# An antibody Fv against a RelE/ParE family toxin

We begin with an antibody Fv that sits across a helix and neighbouring strands of its target, a type II toxin-antitoxin system RelE/ParE family toxin from Pseudonardiales-type bacteria (order Pseudonocardiales). Every structure and binding effect here is a computed prediction, and none is an experimental finding.

Target: MYRVVTYPEASDQIDELPPHLLGDYARALDVLAAAPWDGPPHNANNPDAEVRRWLFGPLGVGQVLYLVLEREREVHVLRVVWLELPDD

Starting design: VH: QVQLPESGPRLVKPSETLSLTCSVSGEPKSNTIEILTWIRQHPGKGLEWIGNIVNKGYTTYSPSLKTRLTISIDTSKNQFYLRLNSATAADTAVYYCARSVKDGVVFYPGGDGDYVWGQGTTVTVSS VL: DIVMTQSPLSLPVTPGEPASISCRSSQSLLYYNGIHSLDWYLQKPGQSPQLLIYLASYRASGVPDRFSGSGSGTYFTLKISRVEAEDVGVYYCMQSLSNPPTFGQGTKVEIK

The predicted pose of the binder on its target:
Amino acid sequence: MYRVVTYPEASDQIDELPPHLLGDYARALDVLAAAPWDGPPHNANNPDAEVRRWLFGPLGVGQVLYLVLEREREVHVLRVVWLELPDD
Amino acid sequence: QVQLPESGPRLVKPSETLSLTCSVSGEPKSNTIEILTWIRQHPGKGLEWIGNIVNKGYTTYSPSLKTRLTISIDTSKNQFYLRLNSATAADTAVYYCARSVKDGVVFYPGGDGDYVWGQGTTVTVSS
Amino acid sequence: DIVMTQSPLSLPVTPGEPASISCRSSQSLLYYNGIHSLDWYLQKPGQSPQLLIYLASYRASGVPDRFSGSGSGTYFTLKISRVEAEDVGVYYCMQSLSNPPTFGQGTKVEIK
Repeated sequence: MYRVVTYPEASDQIDELPPHLLGDYARALDVLAAAPWDGPPHNANNPDAEVRRWLFGPLGVGQVLYLVLEREREVHVLRVVWLELPDD
Repeated sequence: QVQLPESGPRLVKPSETLSLTCSVSGEPKSNTIEILTWIRQHPGKGLEWIGNIVNKGYTTYSPSLKTRLTISIDTSKNQFYLRLNSATAADTAVYYCARSVKDGVVFYPGGDGDYVWGQGTTVTVSS
Repeated sequence: DIVMTQSPLSLPVTPGEPASISCRSSQSLLYYNGIHSLDWYLQKPGQSPQLLIYLASYRASGVPDRFSGSGSGTYFTLKISRVEAEDVGVYYCMQSLSNPPTFGQGTKVEIK
């Protein structure tokens, strides 16, 4: 298990996250704590990079950008971003 | 320790309102993602998800119950409520509340209040 | 609603032997990043349900290694490599891909 540490900028983004996405983000935290290397690399040309992405929410509208610190057994959440989609 | 005792009348007459309270002990720290859920277990039919509330504000209801259902919270009392109008015999079940709390700043699985079900309370809808 | 169908509904076991429970959904439970929105719960006699496996294959905190989950699409399996007496109870699969989340009928595991 990894400790998931959220940077202040990401915490501000989470505070603004649409409420209907919070449950999906909570599920993303579970995956990051259990298997952070399962997320694809942020740069596909550097597949071993510690900076990775995880999609969440309906249609994959949310994204967590994070850094894996394997020696420390930590995951650092750098940014949380999302698309606003039309209802229906 | 996080405890989720459910309470409310155990016998409800048909057409009346079923009302339950879940007392949420163990106040979460700021910057948490808290999900409070009602689930019921029918005799012989198994488990049914009823609805939830996320971060004390966003509710989602089972479509089959939505027209009769209200889920709410009183943050000053740390109480989580279920109201189900126009009760019928089909509403006879054991009712559970459940709580998931995740620290949105520093999260590590297996902490207190990570995922907990109450002990359940039996409600019978009968004349 | 997504219908969840478990098999078998009753599973008598001998302690020390393996056990396997299947769960089938009426539609794919595939979520993003190749994971599936399927959880497994155990309800021990006289207790509330407890989470065993989430997202088809991840063990919940404190769950012993003898429990494993697998599967994809519409078909999922919970395995107990060596059943212990404390593993008796009713096992439920649940999908949370679409509202409402729905449970299977349950599989009662009991000692022969």

Numbering is sequential along each chain. Heavy CDR-H3 makes backbone hydrogen bonds with target Val4 and Thr6, while the other heavy loops cover the helix from Pro19 to Ala26. The light chain follows that helix onward and reaches target Trp54 and Leu55. Each step is compared with the best design so far, the parent.

## Heavy K102Y

The predicted outcome of heavy K102Y for target engagement is a large loss. Heavy Lys102 lies against target Ala26 and Leu29 and forms a salt bridge with Asp30. With tyrosine, no reliable pose emerges. This particular parent may depend on the charge pair, and we keep lysine.

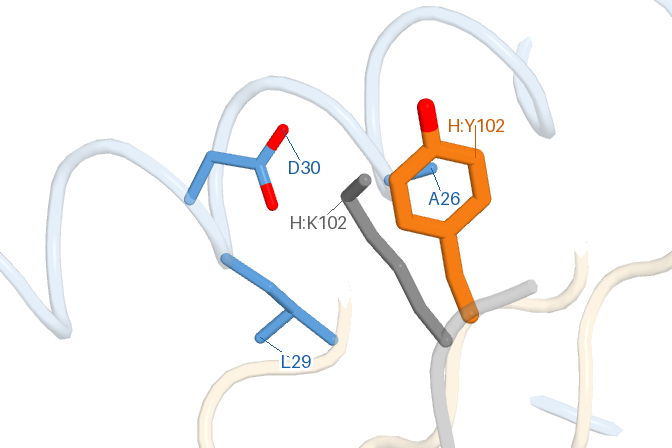
Heavy K102Y, with the old side chain gray, the new one orange, and target Ala26, Leu29 and Asp30 blue. The close-ups each come from a single predicted structure, whose polar contacts are dashed; only those that persist from model to model count as bonds in the text.

## Light Y58F

With light Y58F included, the binder is expected to track the parent closely. Either ring rests on target Ala34 and Ala35, so the hydroxyl seems to add little against these small, nonpolar residues. The parent stays.

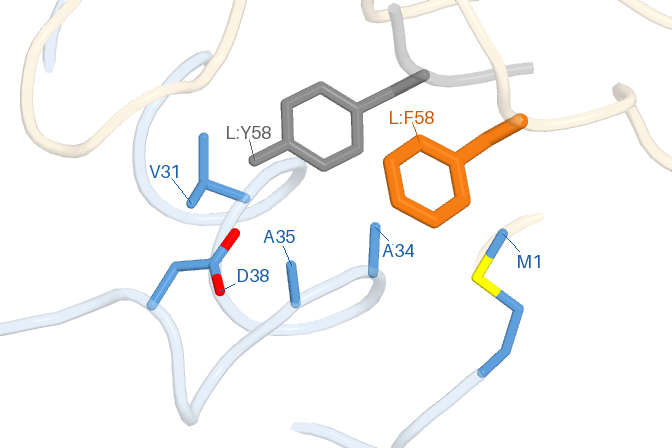
Light Y58F beside target Val31, Ala34 and Ala35.

## Heavy F107M

Grafting heavy F107M onto the parent greatly loosens its predicted grip. Heavy Phe107 pairs its backbone with target Val4 and sets its ring against Val4, Leu29 and Ala33. The variant cannot be placed with confidence. Flexible methionine probably fills this space between strand and helix less well, and phenylalanine stays.

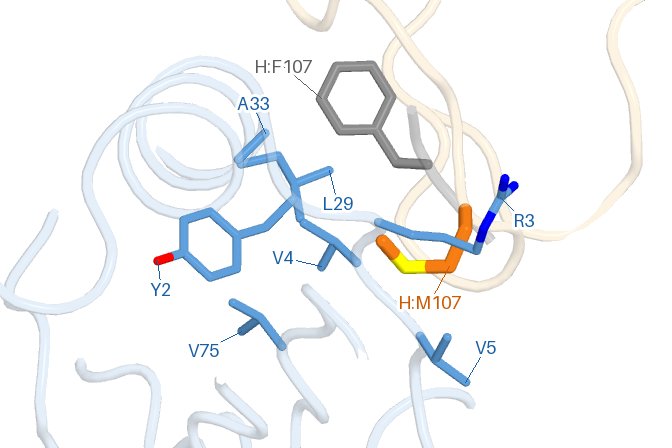
Heavy F107M laid onto the parent's pose, near target Val4, Leu29 and Ala33.

## Heavy Y58T and light Y58L

The computed result of heavy Y58T with light Y58L is a large loss, and neither is kept. The heavy tyrosine covers target Pro19 and His20, and the light one covers Ala34 and Ala35. Removing both rings may weaken both ends of the helix contact, but without a dependable pose or separate tests we cannot divide the blame.

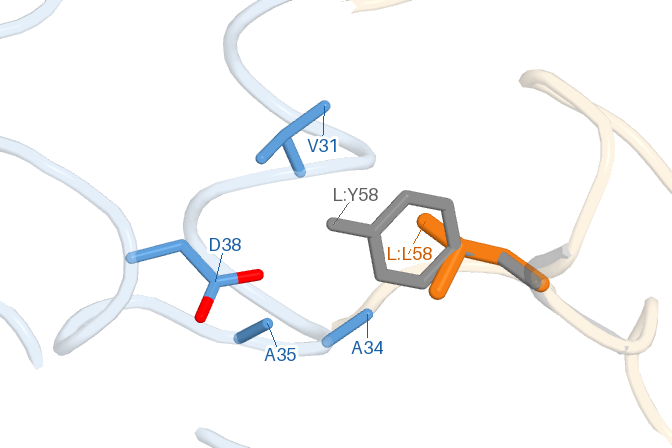
Light Y58L laid onto the parent's pose, near target Ala34 and Ala35.

## Heavy I33R and light I35V

Carrying heavy I33R and light I35V, the binder is predicted to fall far short of the parent. Heavy Ile33 meets target Tyr25 and Ala26, and light Ile35 meets Trp54. The variant has no trustworthy pose. Putting charge on a nonpolar patch could hurt, as could trimming the tryptophan contact. Both isoleucines remain.

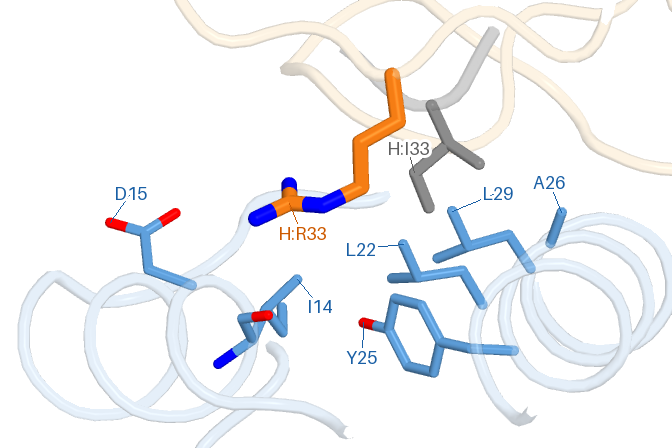
Heavy I33R laid onto the parent's pose, near target Leu22, Tyr25 and Ala26.

## Light L55W

Adding light L55W sharply weakens the modelled hold on the target. Light Leu55 fits against target Arg27 and Val31, and with tryptophan the complex becomes uncertain. The double ring may simply be too large to sit against the helix, so we retain leucine.

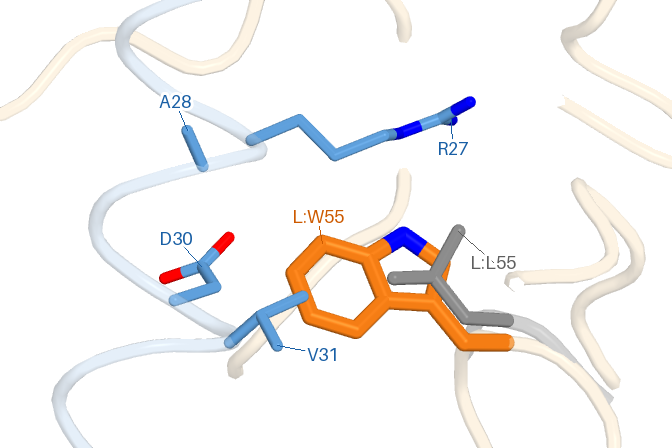
Light L55W laid onto the parent's pose, near target Arg27, Asp30 and Val31.

## Heavy Y58T and heavy V105Y

For heavy Y58T with heavy V105Y, the predicted outcome is a loss. Heavy Thr58 only grazes target Pro19, where tyrosine covers both Pro19 and His20. Heavy Tyr105 preserves the backbone bond to target Thr6 and adds no contact. The lost ring is a plausible cause, though it is not tested alone. The parent stands.

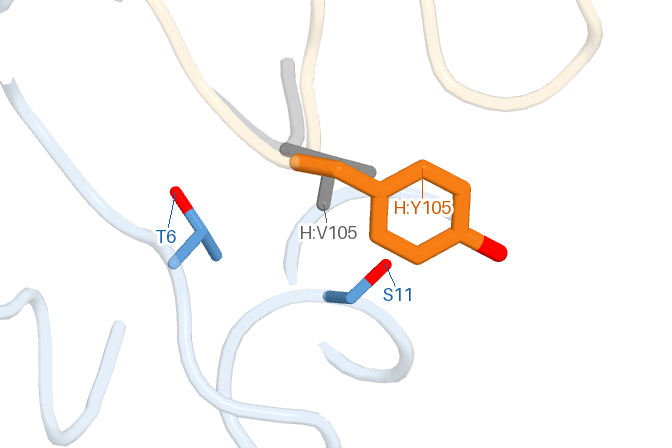
Heavy V105Y beside target Thr6 and Ser11.

## Heavy D103M and light I35Q

With heavy D103M and light I35Q, the binder is expected to underperform the parent badly. Heavy Asp103 only brushes target Leu29, while light Ile35 lies against Trp54. Polar glutamine may suit that ring poorly, but no reliable pose is available, and the methionine could also be responsible. We keep neither.

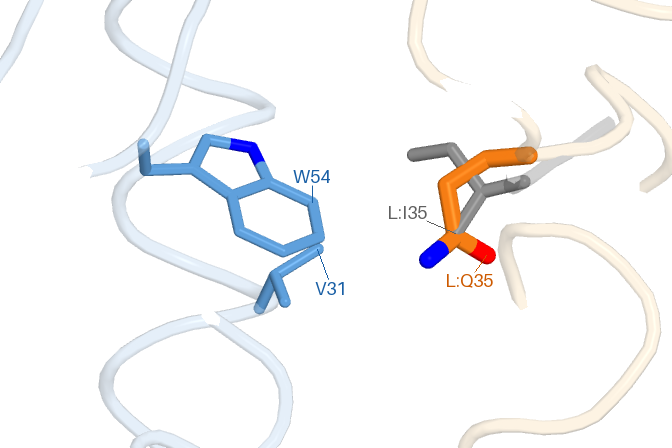
Light I35Q beside target Val31 and Trp54.

## Light Y32R

Grafting light Y32R onto the parent improves its predicted grip. Light Tyr32 touches target Leu55, whereas arginine lies along both Trp54 and Leu55 and hydrogen bonds to the backbone of Leu55 and Gly57. Its long stem and donor-rich tip seem well suited to exposed carbonyls beside nonpolar side chains.

Meanwhile, light Tyr31 trades its bond to target Gly57 for contact with Trp54, light Ser37 loses its bond to Arg27, and light Tyr58 leaves Ala35. This design becomes the parent.

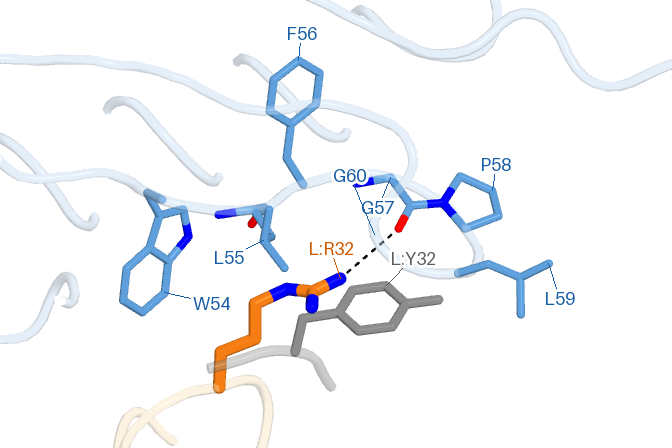
Light Y32R beside target Trp54, Leu55 and Gly57.

## Light R32Y and light L97A

The modelled outcome of light R32Y with light L97A is a loss. The restored tyrosine bonds to target Gly57 but gives up Trp54 and the Leu55 backbone bond. Light Ala97 loses a faint contact with target Arg27, although light Ser37 and Ser96 gain bonds to it. The previous step suggests the reversal is costly, and we keep arginine and leucine.

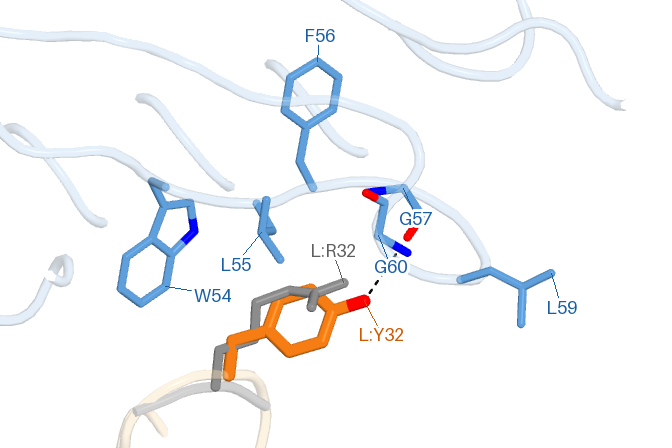
Light R32Y beside target Trp54, Leu55 and Gly57.

## Light G34V

With light G34V included, predicted binding falls far below the parent's. Light Gly34 makes no steady target contact, yet the variant has no convincing pose. Glycine may allow a loop shape or close approach that branched valine does not, and it stays.

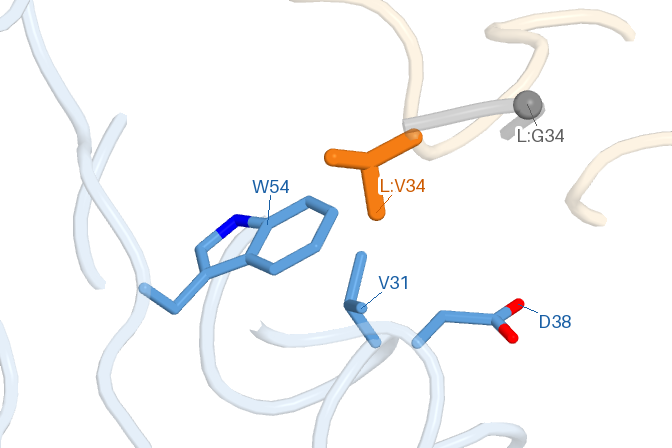
Light G34V laid onto the parent's pose, near target Val31, Asp38 and Trp54.

## Heavy T60N and heavy G104L

Adding heavy T60N and heavy G104L greatly tightens the predicted grip. Heavy Leu104 keeps the backbone bond to target Thr6 and now reaches Ile14 and Tyr25, a hydrophobic surface that glycine has no side chain to cover. Heavy position 60 makes no steady contact either way, and heavy Lys102 loses touch with target Leu29.

The leucine offers the more visible explanation, but no variant separates the replacements. Both pass into the new parent.

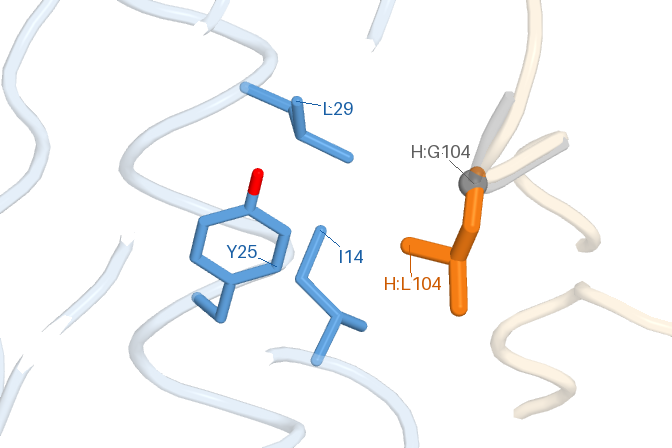
Heavy G104L beside target Ile14, Tyr25 and Leu29.

## Heavy K56G and light S98E

The predicted outcome of heavy K56G with light S98E is essentially no change. Neither position holds a steady target contact before or after. Heavy Tyr115 gains a hydrogen bond to target Asp30 without evident benefit, and the parent stays.

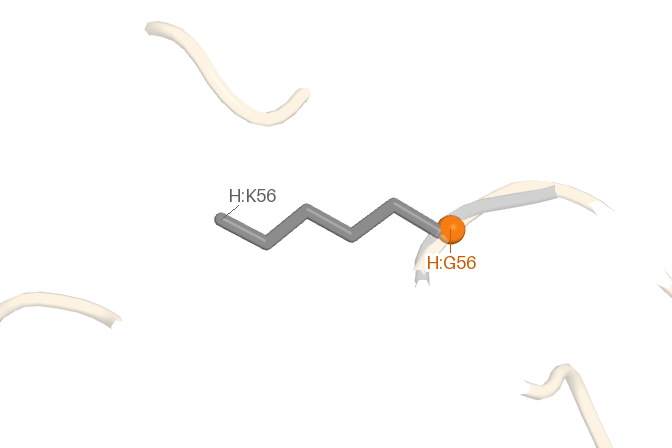
Heavy K56G, with no target residue close enough to draw.

## Light G34V on the current parent

With light G34V, the binder is again expected to trail its parent by a wide margin. Here valine contacts target Asp38 and Trp54, and heavy Pro109 gains target Met1, but light Asn33 loses Trp54. Valine may disturb how the loop fits around the tryptophan, so new contacts need not mean a better interface. We retain glycine.

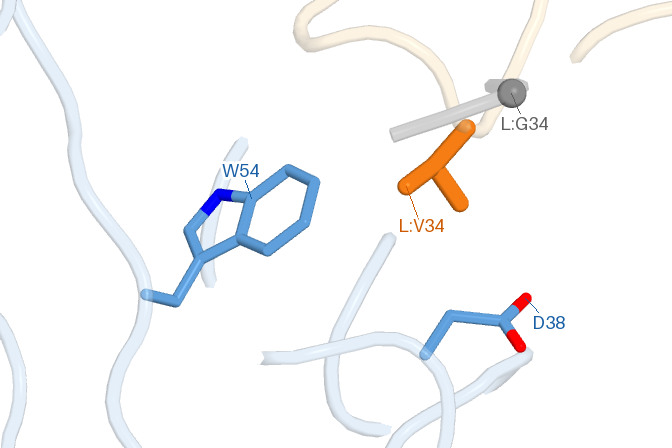
Light G34V beside target Asp38 and Trp54.

## Heavy Y108F and light L55F

Grafting on heavy Y108F and light L55F leaves the computed grip about the same. Heavy Phe108 still covers target Met1, Tyr2 and Arg3, suggesting the hydroxyl is dispensable. Light Phe55 keeps target Asp30 and Val31 and adds Arg27, while light Ile35 loses Val31. A single ring seems to fit at light 55, though tryptophan was tried on a different parent. Neither replacement is adopted.

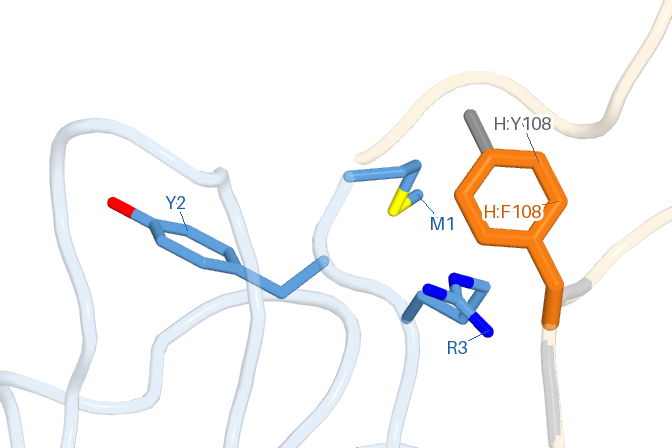
Heavy Y108F beside target Met1, Tyr2 and Arg3.

## Heavy K102Y on the current parent

The predicted outcome of heavy K102Y is now little change. Tyrosine exchanges the salt bridge to target Asp30 for a hydrogen bond and lies against Ala26, Leu29 and Asp30. Recall how costly this replacement is in the starting design. Perhaps the interface gained since then makes the charge pair less important. Lysine stays.

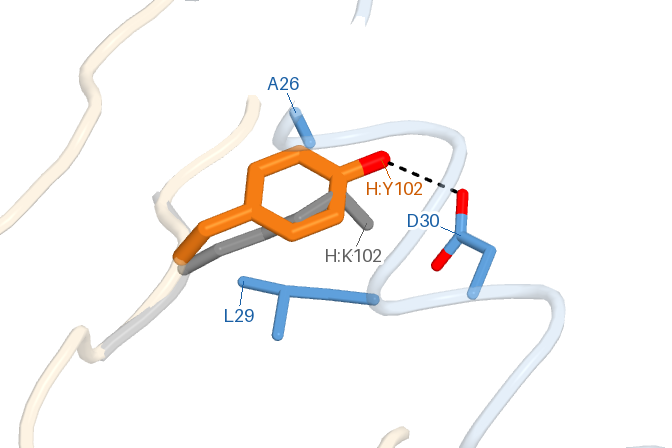
Heavy K102Y beside target Ala26, Leu29 and Asp30.

## Light Y32R, heavy T60N and heavy G104L together

The best design carries these three replacements and is predicted to bind far better than the start, in a confidently modelled pose.

Final design: VH: QVQLPESGPRLVKPSETLSLTCSVSGEPKSNTIEILTWIRQHPGKGLEWIGNIVNKGYTNYSPSLKTRLTISIDTSKNQFYLRLNSATAADTAVYYCARSVKDLVVFYPGGDGDYVWGQGTTVTVSS VL: DIVMTQSPLSLPVTPGEPASISCRSSQSLLYRNGIHSLDWYLQKPGQSPQLLIYLASYRASGVPDRFSGSGSGTYFTLKISRVEAEDVGVYYCMQSLSNPPTFGQGTKVEIK

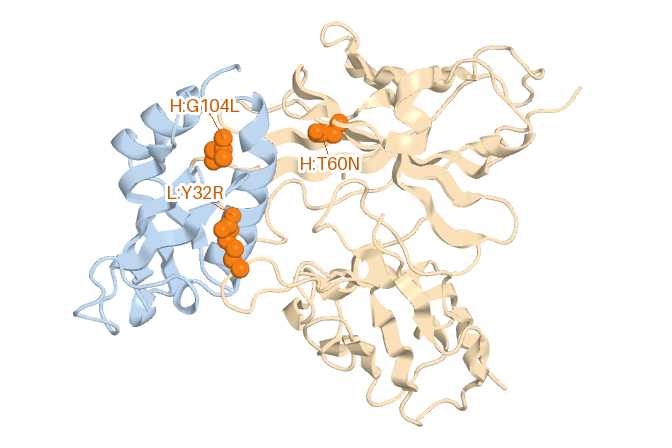
The whole final complex, with the target pale blue, the binder pale orange, and side chains that differ from the start as orange spheres.

So what does this target want? The predictions favor a heavy CDR-H3 that bonds through its backbone to target Val4 and Thr6, with an aromatic ring at heavy 107 and probably a hydrophobic side chain at heavy 104 reaching target Ile14 and Tyr25. Heavy 102 should partner target Asp30, and lysine does so in both backgrounds tested. Paired replacements also suggest keeping heavy Ile33 and Tyr58 against the helix.

On the light chain, the predictions favor Arg32 for the target backbone at Leu55 and Gly57, glycine at 34 and, less certainly, isoleucine at 35 beside target Trp54. They tolerate losing the hydroxyl at light 58 or heavy 108. They argue against methionine at heavy 107, tryptophan at light 55 and valine at light 34.